A minibinder against a Ferrimonas VCBS repeat-containing protein

An aspartate in a loop stood out at this site on the VCBS repeat-containing protein from Ferrimonas, hydrogen-bonding to separate stretches of the starting minibinder. Elsewhere the target offered aromatic strands and acidic loops. Nothing was assayed; all structures and binding effects were model predictions.

Target sequence: MRCLVGVLLLGLWGCQSSSEQDCQPTPSSLHQIEGEQVQVPSKGYVQVLAARGDLNGDGNADLVDIVRFDGGGSGSFYYLSANLAQGCDWQPQESVFLGDRIGLDGLSVIAAEVRVSMRVRGDAEPMATPAHIAVERRFRLTELGLAAVD

Starting binder: MIDREALERIKRERGYSTVDVDTLLEKLRPYIPELERILRAGEGPKAVDKLIDQDEFTNGEIQLLFDYFEEQRREYRRRQ

Co-folded model of the target and the binder:
């Protein structure tokens, strides 16, 4: 009850809720990974990082996240995924594969550019070597989903 | 059906300098029929990982192989 605010006390508290946004979309559990819609979390899939920012210039904060898949093979696969906020709904976009058994240091959206700080191994190193080489990858949304721009 | 020239290009672009593409292709020989099925179905790195034994490959070989199949999957999708 506090939102009305305007009122009175002003503030009400919450009202701020900051967000007074109309419909505040909740993060979607549905993602588009390697051409399939999947629930996250579900068998083998888990979200490991998330960030918000406007990917398509419409003024709404969209969701980007990194999802790990561990499906019984040798790998632990990481994907960069996005969902566009459209009204009260999320619209999953085709993800992009980031790598197998990488390290993650950060995820952000700056001026519609998604930046992933991650760690990899040298190409001559065995997969048992902990990922230790810091790299940054950059991505943007296209009509066909997320795509690398670096 | 596996595109050797694309493998060489991706190798150069991503800096997999220790990978010999012809050696990688020879290692892939036992898997070729199923790898070609994966390509025709527009599947990607997950299907490849379920198929191969990564212990037979170096890190660079695995990374190049996965980047190749991701690129092919995205190209397949573009043609749909």
């Amino acid at each position: 009850m506090r939102c009305l605010v305007g009122v009175l006390l002003l503030g009400l508290w919450g009202c701020q809720s900051s967000s007074e946004q109309d419909c505040q979309p909740t993060p979607s559990s549905l993602h588009q990974i390697e051409g399939e819609q999947v629930q996250v979390p579900s068998k083998g899939y888990v979200q490991v990082l998330a960030a918000r920012g406007d990917l398509n210039g419409d003024g709404n904060a969209d969701l980007v996240d990194i999802v790990r898949f561990d499906g019984g093979g040798s790998g632990s696969f990481y994907y960069l995924s996005a969902n566009l906020a459209q009204g009260c709904d999320w619209q999953p976009q085709e993800s992009v594969f980031l790598g197998d058994r990488i390290g993650l240091d950060g995820l952000s959206v700056i001026a519609a550019e998604v930046r992933v700080s991650m760690r990899v191994r040298g190409d001559a190193e065995p997969m048992a070597t902990p990922a230790h080489i810091a790299v940054e990858r950059r991505f943007r949304l296209t009509e066909l989903g997320l795509a690398a721009v670096d | 059906m596996i595109d050797r020239e694309a493998l060489e290009r991706i190798k150069r672009e991503r800096g997999y300098s220790t990978v010999d593409v012809d050696t990688l292709l020879e290692k892939l020989r036992p898997y070729i029929p199923e790898l070609e099925r994966i390509l025709r179905a527009g599947e990607g790195p997950k299907a490849v990982d379920k198929l191969i034994d990564q212990d037979e490959f170096t890190n660079g070989e695995i990374q190049l192989l996965f980047d190749y199949f991701e690129e092919q999957r995205r190209e397949y999708r573009r043609r749909q």

Each mutant was built on and compared with the reference, the best design up to that point.

The first mutant was G60N/R73K. The binder's Gly60 had shared a backbone hydrogen bond with the target's Asp123, while Arg73 packed on target Glu34 and salt-bridged Glu94. The pair was predicted to destabilize the complex severely. Lys73 switched its bridge to Glu34. Asn60 packed on Asp123, and the binder's Ser17 and Thr18 lost their backbone bonds there, suggesting crowding.

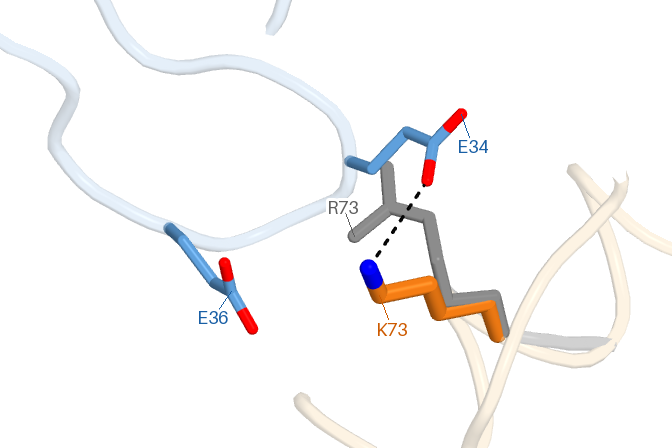
R73K near target Glu34 and Glu36, with the old binder overlaid on the new pose, the old side chain gray, the new orange and the target blue. These views use one predicted model apiece and draw its polar contacts as dashes; the text follows the consensus of the predictions, so the two can differ.

P45E/D49E altered helix 3, where Pro45 lay against the target's Phe77 and Phe97, and Asp49 against Phe77. This was expected to be a much weaker binder. No reliable pose emerged, but a new charge against aromatic rings may have been costly.

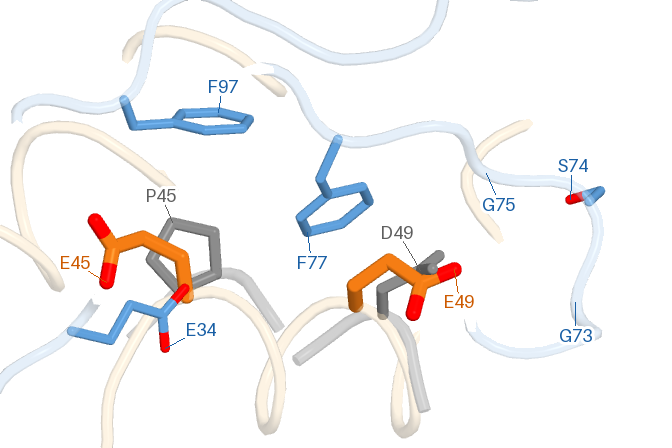
P45E/D49E with target Phe77 and Phe97.

In T18W/K46V, the outgoing loop threonine had hydrogen-bonded to target Asp123 and touched Ala124. The lysine had bonded to target Glu34 and Tyr45 and packed on Phe69, Phe77 and Tyr79. The predicted harm was large, and the binder could not be placed with confidence. Neither replacement could reproduce the old side-chain hydrogen bonding closely.

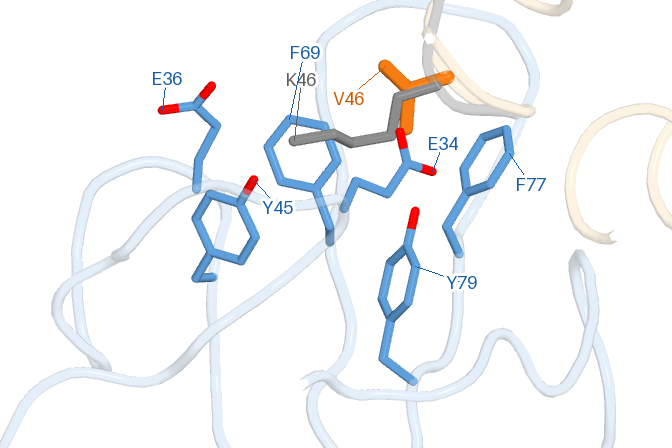
K46V with target Glu34, Tyr45, Phe69, Phe77 and Tyr79.

P45H/K46S replaced the same proline and lysine on the target's aromatic patch. It was predicted to destabilize the complex greatly. The pose was again uncertain, though serine presumably lacked the reach of lysine.

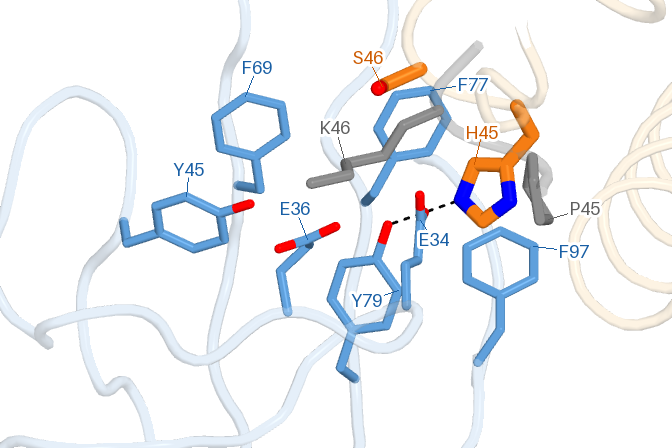
P45H/K46S with target Glu34, Phe69, Phe77 and Phe97.

S17D changed a loop serine whose backbone bonded to target Asp123. It was predicted to be harmless. Asp17 kept that bond, which probably depended little on the side chain.

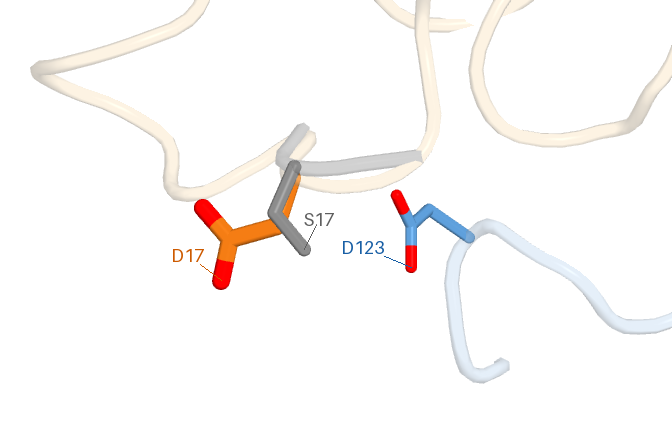
S17D beside target Asp123.

R14G removed a helix 1 arginine lying near the like charge of target Arg137. A much weaker binder was expected. Gly14 made no lasting target contact, and the contacts did not explain the loss; glycine may have loosened the helix.

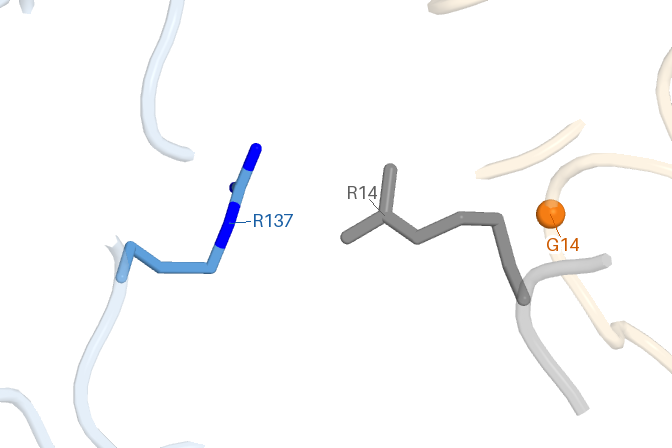
R14G beside target Arg137.

Q54I/Q63Y replaced Gln54, hydrogen-bonded to target Asp100 and Arg101, and Gln63, which only grazed Asp100. Predicted binding was about unchanged. The pose shifted, Ile54 had no stable partner, and the binder's Ser17 and Thr18 lost their backbone bonds to Asp123. Tyr63 perhaps compensated by packing on target Phe97, Gly99 and Met127 and bonding to the Asp100 backbone.

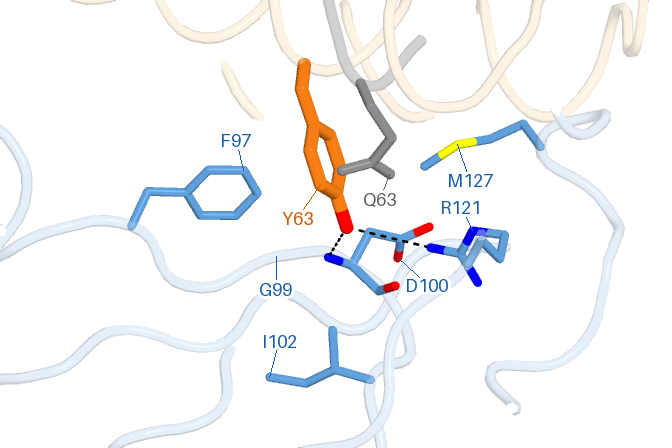
Q63Y with target Phe97, Gly99, Asp100 and Met127.

S17K/R73N revisited the serine bonded to target Asp123 and the arginine bridged to target Glu94. The pair was predicted to be harmless. Lys17 kept the backbone bond, and Asn73 still packed on Glu34. The lost bridge thus looked dispensable, pointing suspicion in the first mutant toward G60N.

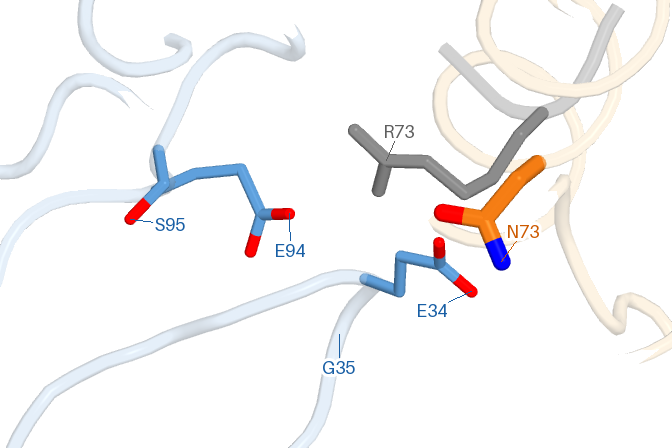
R73N with target Glu34 and Glu94.

K46E/Q54H exchanged the lysine on the aromatic patch and the glutamine bonded to target Asp100 and Arg101. It was predicted to be very harmful. Glu46 still packed on target Phe69 and Phe77 but lost Glu34, Tyr45 and Tyr79, while His54 held only Arg101. Repulsion between Glu46 and target Glu34 was a plausible cause.

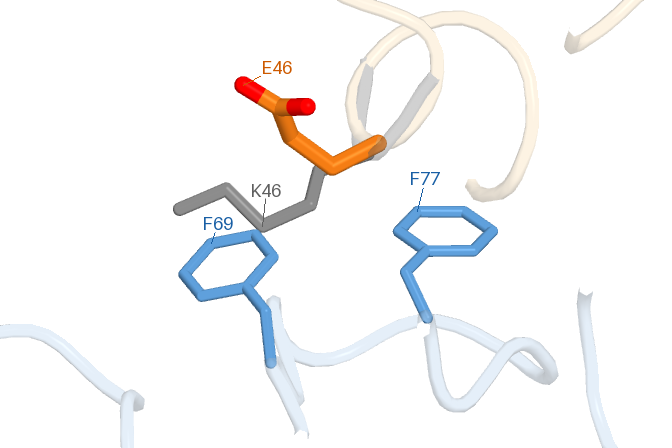
K46E with target Phe69 and Phe77, the old binder overlaid on the new pose.

Q54S/G60V replaced that glutamine along with the glycine bonded to target Asp123. The model predicted strong destabilization and gave no dependable pose. Since Gln54 had been replaced once without net loss, a branched side chain at position 60 was the likelier problem.

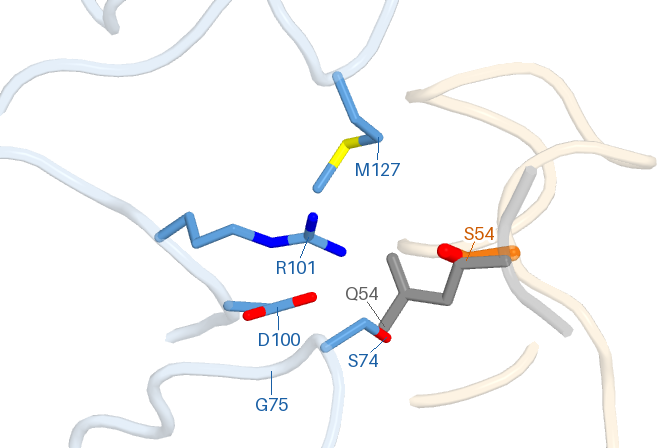
Q54S with target Asp100, Arg101 and Met127.

N59S shortened a helix 4 asparagine that packed on target Arg121 and Met127 and bonded to the Gly122 backbone. It was predicted to stabilize the complex and became the reference. Ser59 kept those contacts and added side-chain and backbone hydrogen bonds to the backbone of target Glu125. The smaller residue apparently fitted this loop more closely.

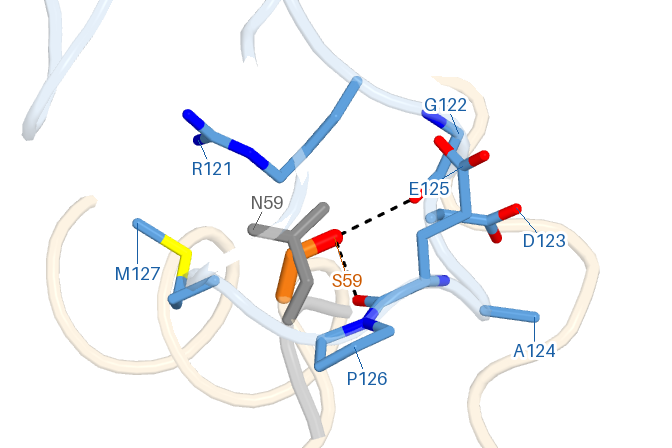
N59S with the target loop from Arg121 to Met127.

G15N/T18R changed Gly15, which just brushed target Asp123, and Thr18, which bonded to it through backbone and side chain. This mutant was expected to be a weaker binder. Asn15 added no contact, and Arg18 kept the packing and backbone bond but formed no salt bridge. The missing threonine hydroxyl may have mattered.

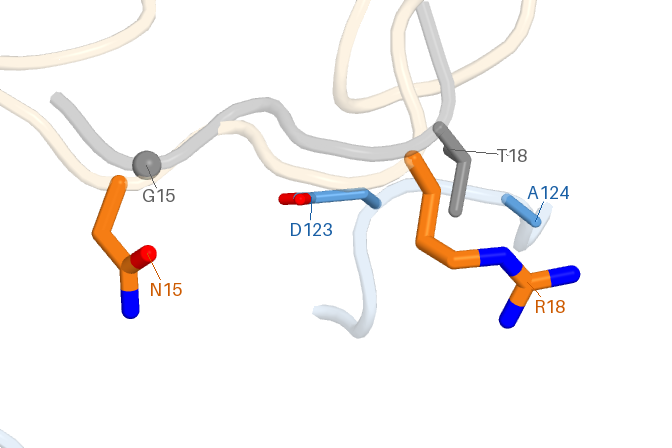
G15N/T18R with target Asp123 and Ala124.

K46R/Q54E returned to the lysine contacting target Glu34, Tyr45, Phe69 and Phe77, and the glutamine at Asp100 and Arg101. The pair was predicted to be helpful and was carried forward. Arg46 salt-bridged Glu34 and hydrogen-bonded to Tyr45 and Tyr79 while staying on both phenylalanines. Glu54 bridged Arg101 and packed on target Met127, despite the nearby Asp100. Either new charge pairing could have supplied the gain.

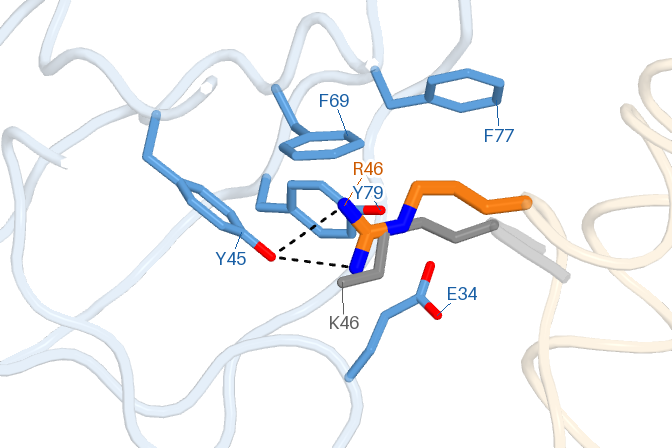
K46R with target Glu34, Tyr45, Phe69, Phe77 and Tyr79.

R14L/R77Y replaced the arginine near target Arg137 and a helix 4 arginine that bridged target Glu94 and bonded to the Gly35 backbone. It was predicted to destabilize the complex. Leu14 had no persistent contact, and Tyr77 touched only Gly35. Leucine suits helices, so helix loosening alone seemed an incomplete account of position 14, though Tyr77 could have been responsible here.

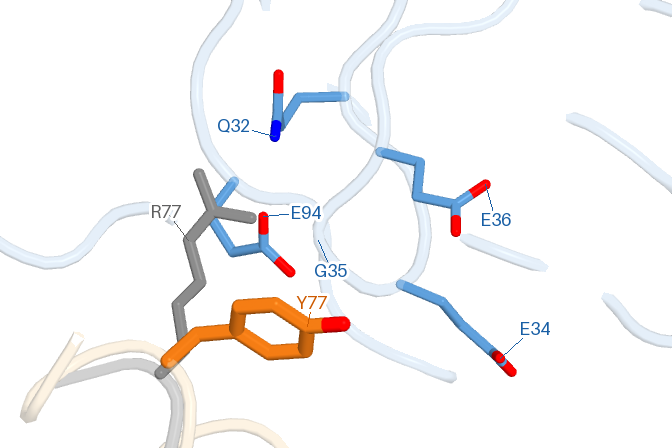
R77Y with target Glu34, Gly35 and Glu94.

S17R/E70I altered the serine at target Asp123 and a helix 4 glutamate resting on target Phe97. A far weaker binder was expected. Arg17 kept the backbone bond. Ile70 packed on Phe97 and target Glu34, and the binder's Arg46 lost its bridge to Glu34. Given the earlier tolerance at position 17, isoleucine was the likelier cause.

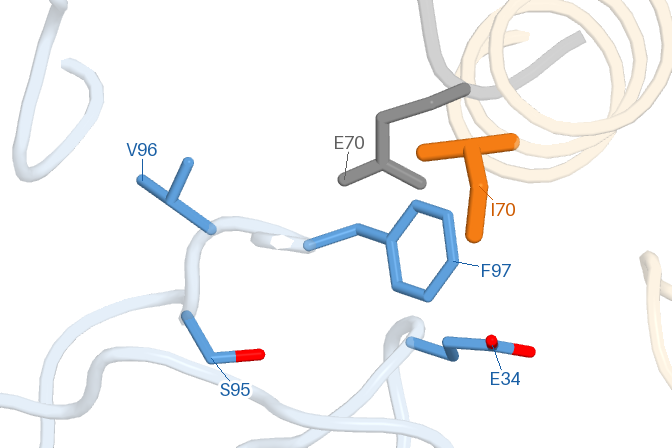
E70I with target Glu34 and Phe97.

E70D/R77L changed the same glutamate on target Phe97 and the arginine contacting target Gly35 and Glu94. This mutant was expected to be a stronger binder and became the reference. Asp70 hydrogen-bonded to the Phe97 backbone, while Leu77 packed on Glu94 without a salt bridge. The shorter acid may have been better placed, but the replacements were not tested separately.

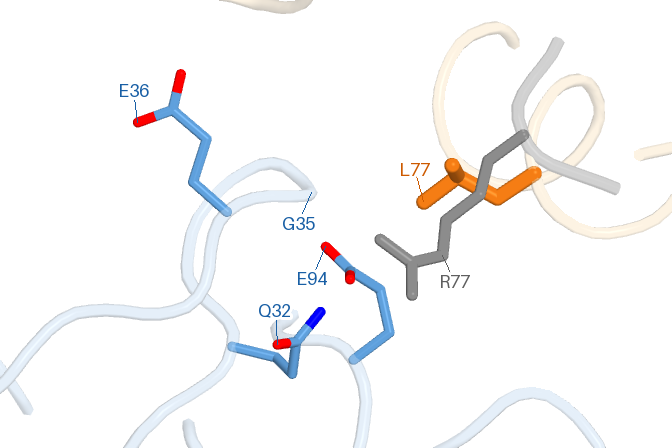
R77L with target Gly35 and Glu94.

S59N restored asparagine in place of the serine that packed on target Arg121 and Met127 and bonded to Gly122 and Glu125. The reversion was predicted to be harmful. Asn59 touched only Met127, and the binder's Thr58 and Ile62 lost their contacts with the loop, supporting the idea that serine fitted it better.

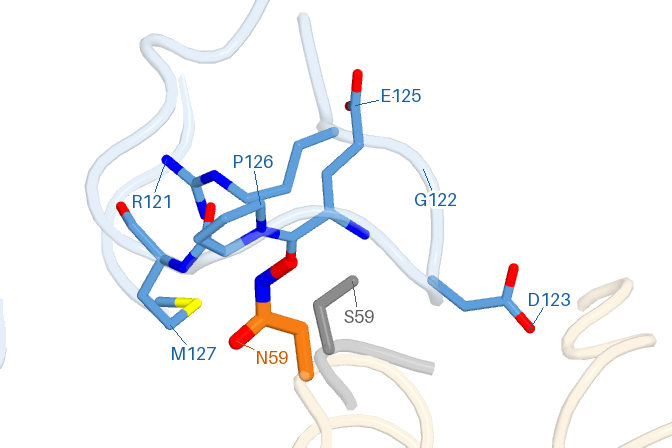
S59N with target Arg121, Gly122, Glu125 and Met127.

The best design carried K46R/Q54E/N59S/E70D/R77L. It had a confidently modelled interface and was expected to be a much stronger binder than the start.

Final binder: MIDREALERIKRERGYSTVDVDTLLEKLRPYIPELERILRAGEGPRAVDKLIDEDEFTSGEIQLLFDYFDEQRREYLRRQ

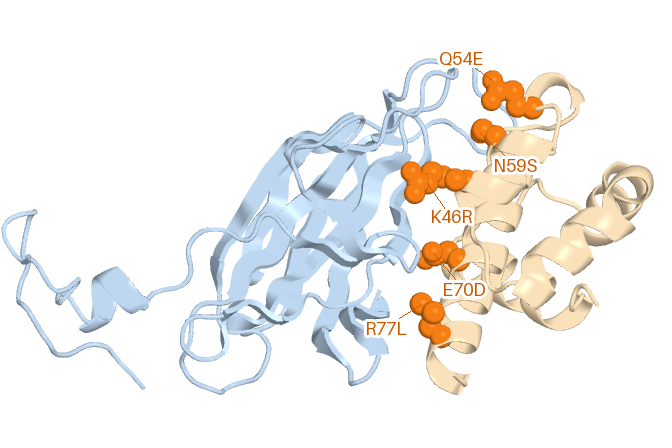
The final complex, with the target pale blue, the binder pale orange and the replaced side chains as orange spheres.

The predictions favored a close approach to the target's Arg121 to Met127 loop, with serine at binder position 59, glycine at 60 and threonine at 18. Only the serine was isolated, and it was preferred in both directions. On the aromatic patch they favored keeping Pro45 and a long cation at 46, with arginine reaching target Glu34, Tyr45 and Tyr79. The best combination also placed glutamate at 54 opposite target Arg101, aspartate at 70 against the Phe97 backbone, and leucine at 77 on Glu94.

Binder position 17 looked permissive, and salt bridges to target Glu94 looked optional. Arg14 was worth keeping, for reasons the contacts left unclear. Mostly on the evidence of paired replacements, the predictions argued against larger residues at 60, short or acidic ones at 46, glutamate or histidine at 45, and isoleucine at 70.